Engineer: The target's only histidine sits in a loop at the site, beside helices bearing leucines and glutamates. The protein is an XRE family transcriptional regulator from Bacillota, and the binder is a nanobody, numbered sequentially along its chain.

Target: MKILLKEIRRKKRLTIREVELLTGISRSAVNRIENEMVSPSMDEMEMLAEGLHMGIVDLFDSDVKYANEEND

Starting nanobody: QVQLQESGGGSVQAGGSLTLSCAASGYTYGIHAYGWFRQAPGKENEGVAAILTDGGRTTYADSVKGRFTISRDNAKDTVYLRMNSLKPEDTAIYYCASLLLLADGGVFYYYWGQGTQVTVSS

Here is the predicted structure of the unmutated complex.
């Protein structure tokens, strides 16, 4: 699974501190998540999605994101 | 364009309380969040608190958690920062900001007020 947070943050022109303020996830946790040093919890994924105004499914990529990928 | 006007700043003794107000006027459509920011002399601008317009979730800097409360009156487009247990370290110019997502698909954009001074004496 690939976490897309770093690319998204840079596209939105947000600092890690601004992500912390918008999401409530600590700067150190945001840094670890976007550098793929830890897997975010599903609660953290919801906080990211709400704070960054996006769908939770847009925050990650995976070969098993959907049960039948050949139709997508 | 949105315009933001802060009020409620002043001088208080340490341990005291103040409530800041931020009145939003003009075109407020599409605002994702309101935030309070502060700048102390010789320091960079620091995010203090934010409130999301959809769902009303609030977030706080660690330095103010448990002492400050951000709230919003949706009917009046007014955002408040209630500040309790004030410390000399809280002395700063406090700015209200609104954060919009730009229509071009991903850049957040800020509108800022002019700021209000808060001074906390020991």
């Amino acid at each position: 699974m690939k976490i897309l947070l770093k690319e998204i943050r840079r596209k939105k022109r947000l600092t890690i501190r601004e992500v912390e303020l918008l999401t409530g996830i600590s700067r150190s946790a945001v840094n670890r998540i976007e550098n793929e040093m830890v897997s975010p919890s599903m609660d953290e994924m919801e906080m990211l999605a709400e704070g960054l105004h996006m769908g939770i499914v847009d925050l990650f990529d995976s070969d098993v994101k959907y049960a039948n990928e050949e139709n997508d | 364009q949105v315009q933001l006007q802060e009020s409620g700043g002043g001088s208080v003794q340490a341990g005291g309380s103040l409530t800041l107000s931020c009145a939003a006027s003009g075109y407020t459509y599409g605002i994702h969040a309101y935030g309070w920011f502060r700048q102390a002399p010789g320091k960079e601008n620091e995010g203090v608190a934010a409130i999301l317009t959809d769902g009303g979730r609030t977030t706080y800097a660690d330095s103010v958690k448990g002492r400050f409360t951000i709230s919003r009156d949706n009917a009046k487009d007014t955002v408040y920062l209630r500040m309790n247990s004030l410390k000399p370290e809280d002395t700063a110019i406090y700015y209200c900001a609104s954060l919009l997502l730009l229509a071009d698909g991903g850049v957040f954009y800020y509108y800022w007020g002019q700021g209000t001074q808060v001074t906390v004496s020991s």

Analyst: Every structure here is computed, and every change in binding is a prediction rather than a measurement.

Engineer: The first trial is G106V. The binder's Gly106, in CDR3, only grazes target Lys12.

Analyst: Predicted affinity decreases, and the complex cannot be modelled reliably. A branched side chain may restrict a loop that needs glycine's flexibility.

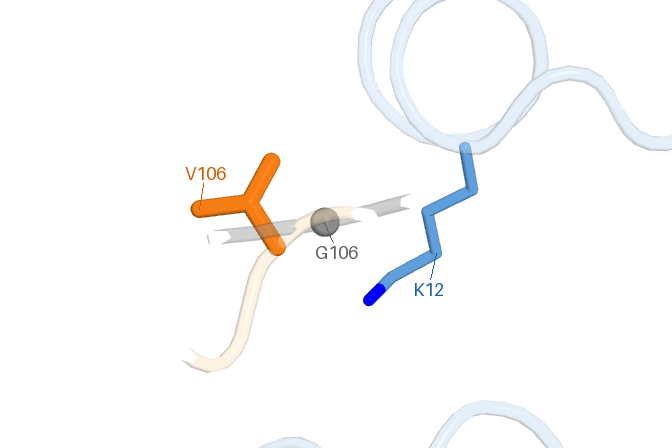
G106V near target Lys12, with the old side chain gray, the new one orange and target residues blue. These views use one predicted model apiece and draw its polar contacts as dashes; the text counts only contacts that most of the models share.

Engineer: What about G55R/A103Y? Neither the binder's Gly55 in CDR2 nor its Ala103 in CDR3 keeps up any contact with the target.

Analyst: The pair ranks better and becomes the current lead. Arg55 brushes target Glu50, Tyr103 finds no stable partner, and the binder's Gly105 gains a backbone hydrogen bond to target Lys12. Charge attraction or a shifted loop could help, but neither mutation can be credited alone.

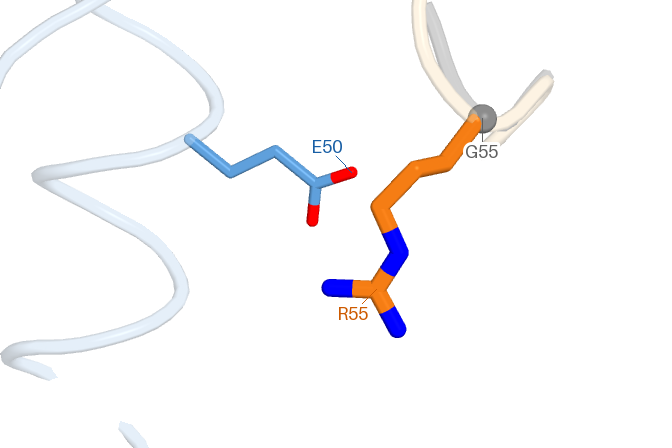
G55R with target Glu50.

Engineer: Next is R57Q/G106Q. The binder's Arg57, in CDR2, forms a salt bridge with target Glu50 and hydrogen bonds to the backbone of Leu22, Thr23 and Met47. Gly106 now bonds through its backbone to target Lys12.

Analyst: Predicted affinity decreases sharply. Gln57 hydrogen bonds to Glu50 but loses the backbone partners, and Gln106 only skims target Lys11 and Lys12. The binder's Arg55 takes over the salt bridge, so charge pairing alone seems insufficient, though either mutation could be responsible.

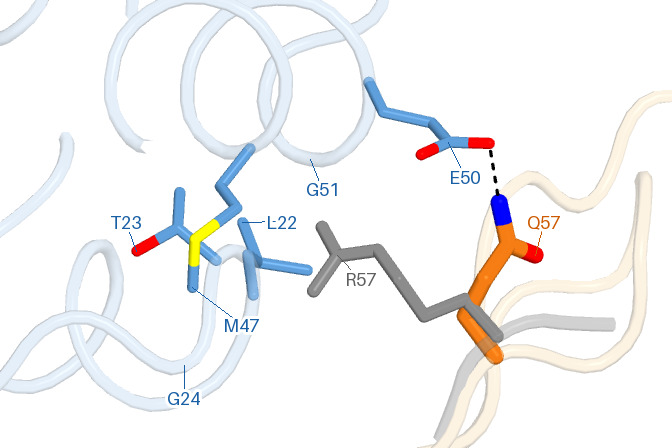
R57Q with target Leu22, Thr23, Met47 and Glu50.

Engineer: And A50M/V107P? The binder's Ala50, in CDR2, rests against target Leu21, and Val107, in CDR3, against target Arg13.

Analyst: The predicted effect is positive, and both mutations join the current lead. Met50 reaches target Leu22 as well as Leu21, while Pro107 lies against Lys12, and the Gly105 hydrogen bond disappears. Methionine plausibly covers the leucines better and proline may stiffen the loop, but their contributions are not separated.

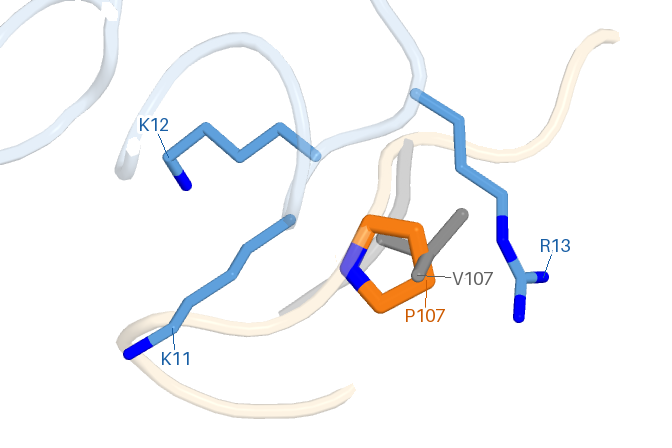
V107P with target Lys11, Lys12 and Arg13.

Engineer: L99A/L101Y changes two CDR3 leucines. Leu99 touches target Leu22, and Leu101 touches target His53.

Analyst: It ranks far worse, with no trustworthy arrangement of the complex. Alanine may leave a hydrophobic gap, or tyrosine may be too bulky, but there are no new contacts to judge from.

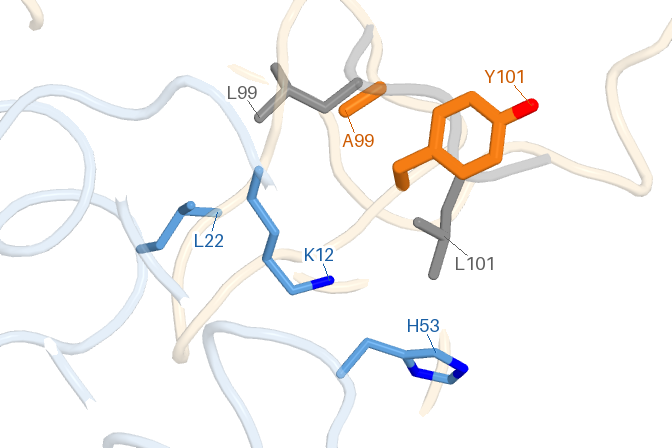
L101Y and L99A laid onto the earlier design's pose, with target Lys12, Leu22 and His53.

Engineer: What does L52K do? The binder's Leu52, in CDR2, lies against target Glu50.

Analyst: Predicted affinity decreases steeply, and the binder has no dependable placement. Lysine beside glutamate looks attractive, but leucine probably supplies a close nonpolar fit against the glutamate's carbon atoms or supports CDR2 itself.

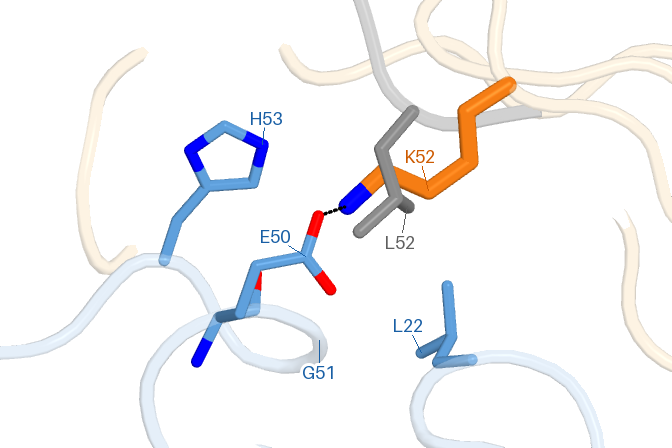
L52K with target Leu22, Glu50, Gly51 and His53.

Engineer: Then comes L52R/Y110F, replacing that same leucine along with Tyr110 in CDR3, which leans on target Glu18 and hydrogen bonds to it.

Analyst: The predicted effect is strongly negative, and the binding geometry is again uncertain. Phenylalanine lacks the hydroxyl for that bond, but given the lysine result, arginine at 52 could account for the drop by itself.

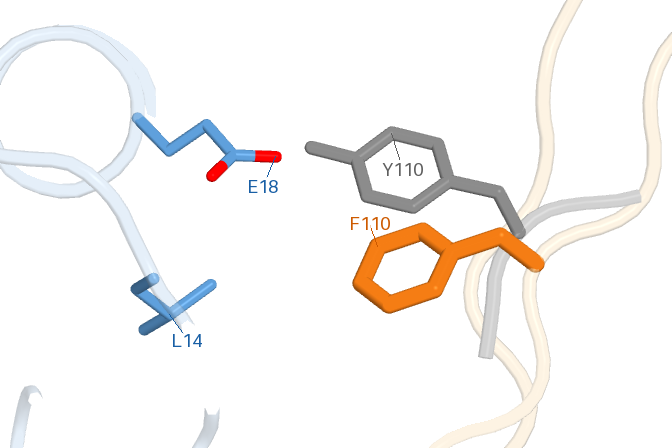
Y110F laid onto the earlier design's pose, with target Leu14 and Glu18.

Engineer: How about R57W/P107V? In the current lead, Arg57 bonds to the target's Thr23 backbone and contacts Thr23, Met47 and Glu50. Pro107 sits against target Lys12.

Analyst: This ranks much worse. Trp57 lies over target Leu21, Thr23 and Gly24, without the hydrogen bond or the Glu50 contact, and the binder's framework Phe37 leaves Leu21. Val107 touches target Lys12 and Arg13. Earlier leads carried that valine, so tryptophan is the likelier cause.

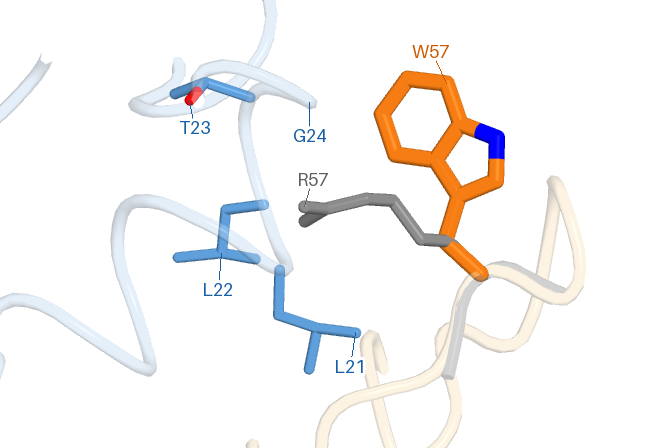
R57W, with the old binder laid onto the new pose, near target Leu21, Leu22, Thr23 and Gly24.

Engineer: Now F108W/Y110R. The binder's Phe108, in CDR3, nestles among target Lys12, Leu14, Leu22 and Leu52, while Tyr110 holds Glu18.

Analyst: Predicted affinity decreases. Trp108 keeps those neighbours and adds a backbone hydrogen bond to Lys12. Arg110 forms a salt bridge with Glu18 and bonds to the target's Arg13 backbone. However, the binder's Gly106 and Pro107 lose hold of Lys12, so the new side chains may displace the loop.

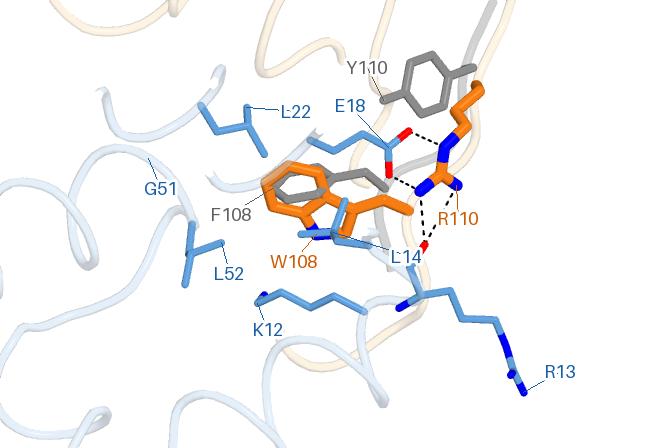
F108W and Y110R with target Lys12, Arg13, Leu14, Glu18, Leu22 and Leu52.

Engineer: What if that phenylalanine, in the same largely hydrophobic patch, changes alone, as F108L?

Analyst: It ranks better and is carried forward as the current lead. Leu108 touches just target Leu14 and Glu18, and the binder's Met50 and Leu99 leave Leu22. In exchange, Leu101 meets target Leu52 and bonds through its backbone to His53, and the binder's His32 bonds to the Glu50 backbone. Removing the ring seems to let the loops settle toward His53.

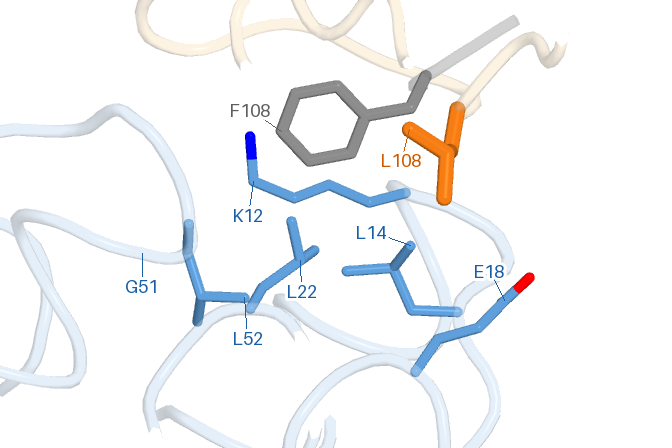
F108L with target Lys12, Leu14, Glu18, Leu22 and Leu52.

Engineer: Next, G105L/Y110R. In this lead Gly105 again has its backbone hydrogen bond to target Lys12, and Tyr110 still engages Glu18.

Analyst: The predicted effect is negative. Leu105 loses the bond and merely grazes Lys12. Arg110 again pairs with Glu18 and reaches the Arg13 backbone. That salt bridge has now appeared in two designs that rank worse, although here the lost glycine could equally be the cause.

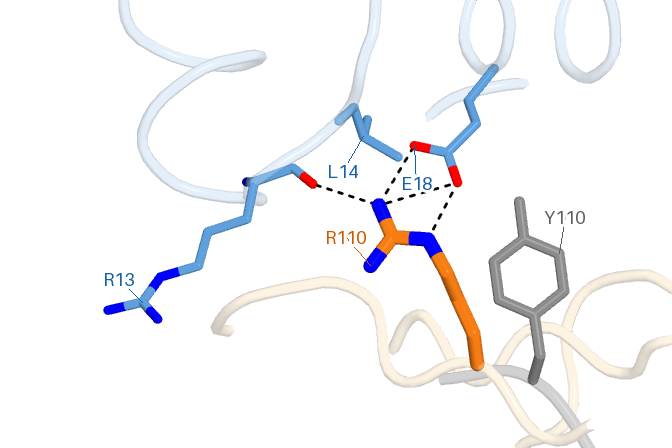
Y110R with target Arg13, Leu14 and Glu18.

Engineer: What happens with L108Q, where the binder's leucine contacts target Leu14 and Glu18?

Analyst: There is a large decrease in predicted affinity. Gln108 still touches Leu14 and gains hydrogen bonds to the target backbone at Lys12 and Arg13. Those bonds probably do not repay the cost of taking a polar amide out of water and setting it beside a leucine.

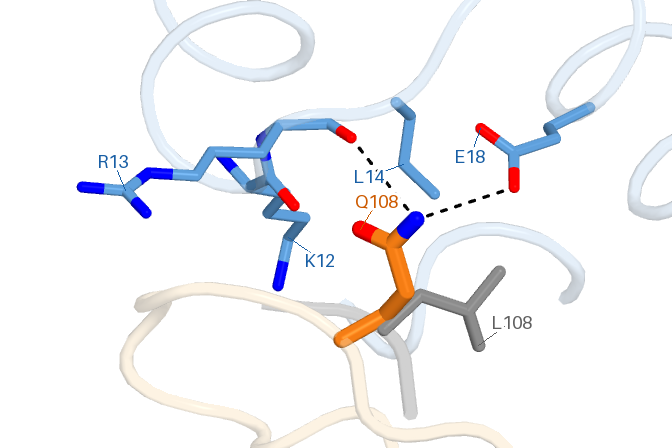
L108Q with target Lys12, Arg13, Leu14 and Glu18.

Engineer: And L108A, shortening the same side chain at Leu14 and Glu18?

Analyst: It ranks about the same, so the current lead keeps leucine. Ala108 retains Leu14 and makes a backbone bond to Lys12, while the binder's Met50 and Arg57 regain target Leu22. The position seems to need nonpolar character more than bulk.

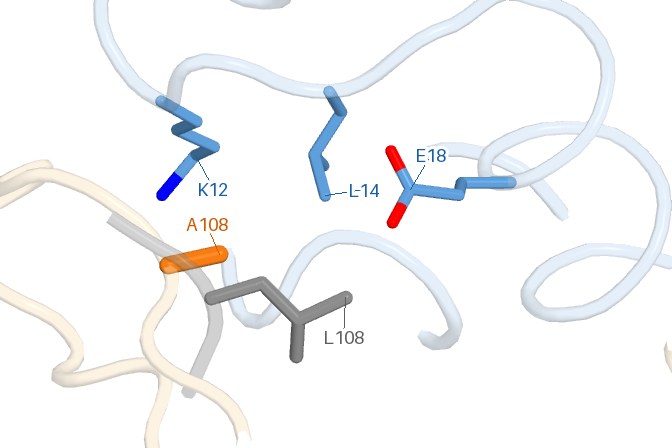
L108A with target Lys12, Leu14 and Glu18.

Engineer: Consider L102S/Y103H in CDR3. Leu102 only brushes target Lys12 and His53. Tyr103 now lies against target His53 and Met54, with a backbone hydrogen bond to His53.

Analyst: Predicted affinity is essentially unchanged, and the lead stands. Ser102 bonds through its backbone to Lys12. His103 keeps contact with His53 but loses the hydrogen bond and Met54. The gains and losses may cancel, or these positions may simply be tolerant.

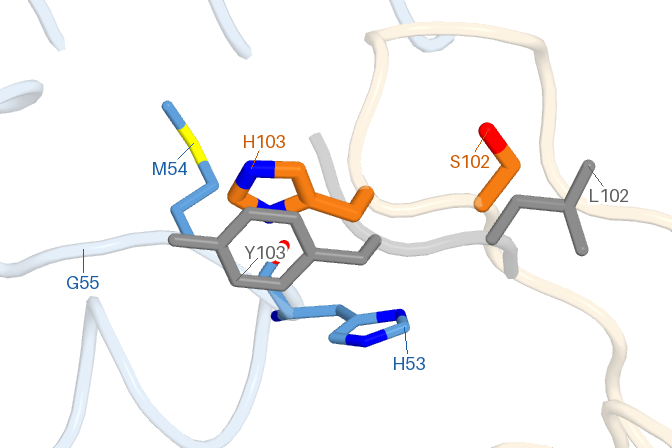
Y103H and L102S with target His53, Met54 and Gly55.

Engineer: What about L52Y/L101F? The binder's Leu52 rests on target Glu50. Its Leu101 contacts the target's Leu52 and His53, with a backbone bond to the histidine.

Analyst: It ranks far worse, and no credible complex emerges. Rings may fit poorly where these leucines sit. That agrees with the earlier trials at both positions, though this pair cannot show which mutation matters more.

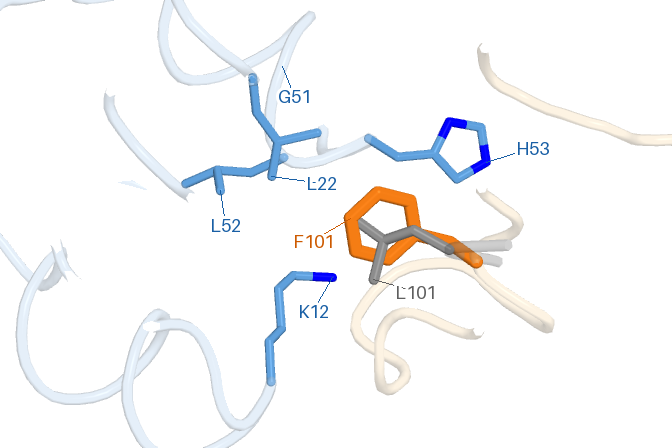
L101F laid out with target Lys12, Leu22, Leu52 and His53.

Engineer: How does L102P fare, given the leucine's light contact with target Lys12 and His53?

Analyst: The predicted effect is neutral, and it is not adopted. Pro102 makes a backbone bond to Lys12, as serine did, which suggests that the leucine side chain contributes little.

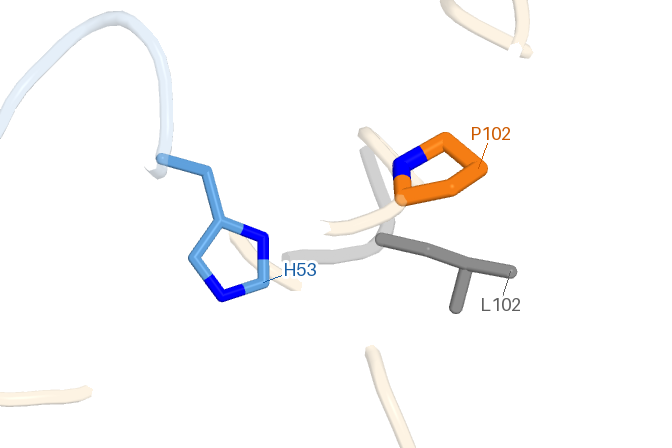
L102P with target His53.

Engineer: And L102V/Y110H? That changes the same lightly engaged leucine and the tyrosine that lies against target Glu18 and bonds to it.

Analyst: Predicted affinity decreases greatly. Val102 has no lasting contact, and His110 keeps the hydrogen bond to Glu18 but not the close packing. The binder's Leu101 and Tyr103 both lose their backbone bonds to target His53. Since position 102 accepts serine and proline, losing tyrosine is the stronger suspect, though valine's branching could also disturb the loop.

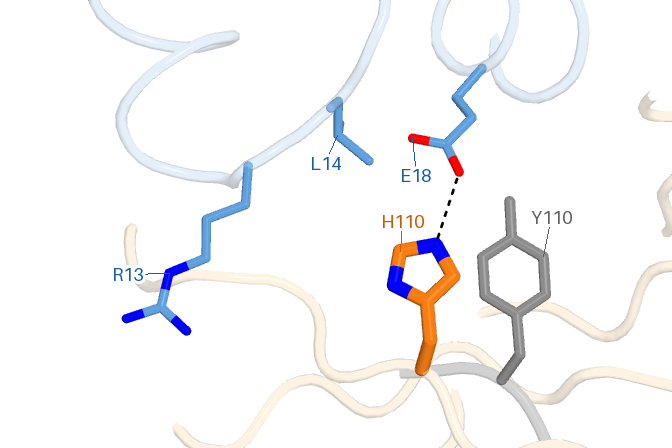
Y110H with target Arg13, Leu14 and Glu18.

Engineer: Which design is best overall?

Analyst: The one carrying A50M/G55R/A103Y/V107P/F108L. It ranks far better than the start, and its interface is predicted with confidence.

Final nanobody: QVQLQESGGGSVQAGGSLTLSCAASGYTYGIHAYGWFRQAPGKENEGVAMILTDRGRTTYADSVKGRFTISRDNAKDTVYLRMNSLKPEDTAIYYCASLLLLYDGGPLYYYWGQGTQVTVSS

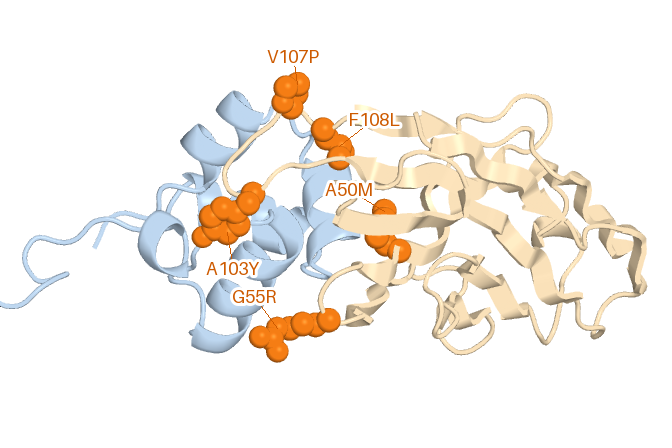
The final complex, with the target pale blue, the binder pale orange and side chains that differ from the start as orange spheres.

Engineer: So what does this target want from a binder?

Analyst: The predictions favor nonpolar cover for target Leu21, supplied by the binder's Phe37 and Met50, with Thr59 bonding to its backbone. At target Glu50 they favor leucine at binder position 52 and arginine at 57, combining a close fit with a salt bridge. Around target His53 they favor His32, Leu101 and backbone hydrogen bonds from CDR3 positions 101, 103 and 104.

On the other side, target Leu14 suits a modest nonpolar residue at 108, leucine or alanine. Target Glu18 suits tyrosine at 110, which both packs and hydrogen bonds, although that position was never changed alone. Near target Lys12, glycines at 105 and 106 appear worth keeping, while 102 has some latitude.

The predictions argue against a positive charge at binder position 52, glutamine or a large ring at 108 and, less certainly, rings at 52, 57 or 101. An added hydrogen bond or salt bridge often fails to raise predicted affinity when it comes at the expense of the existing fit.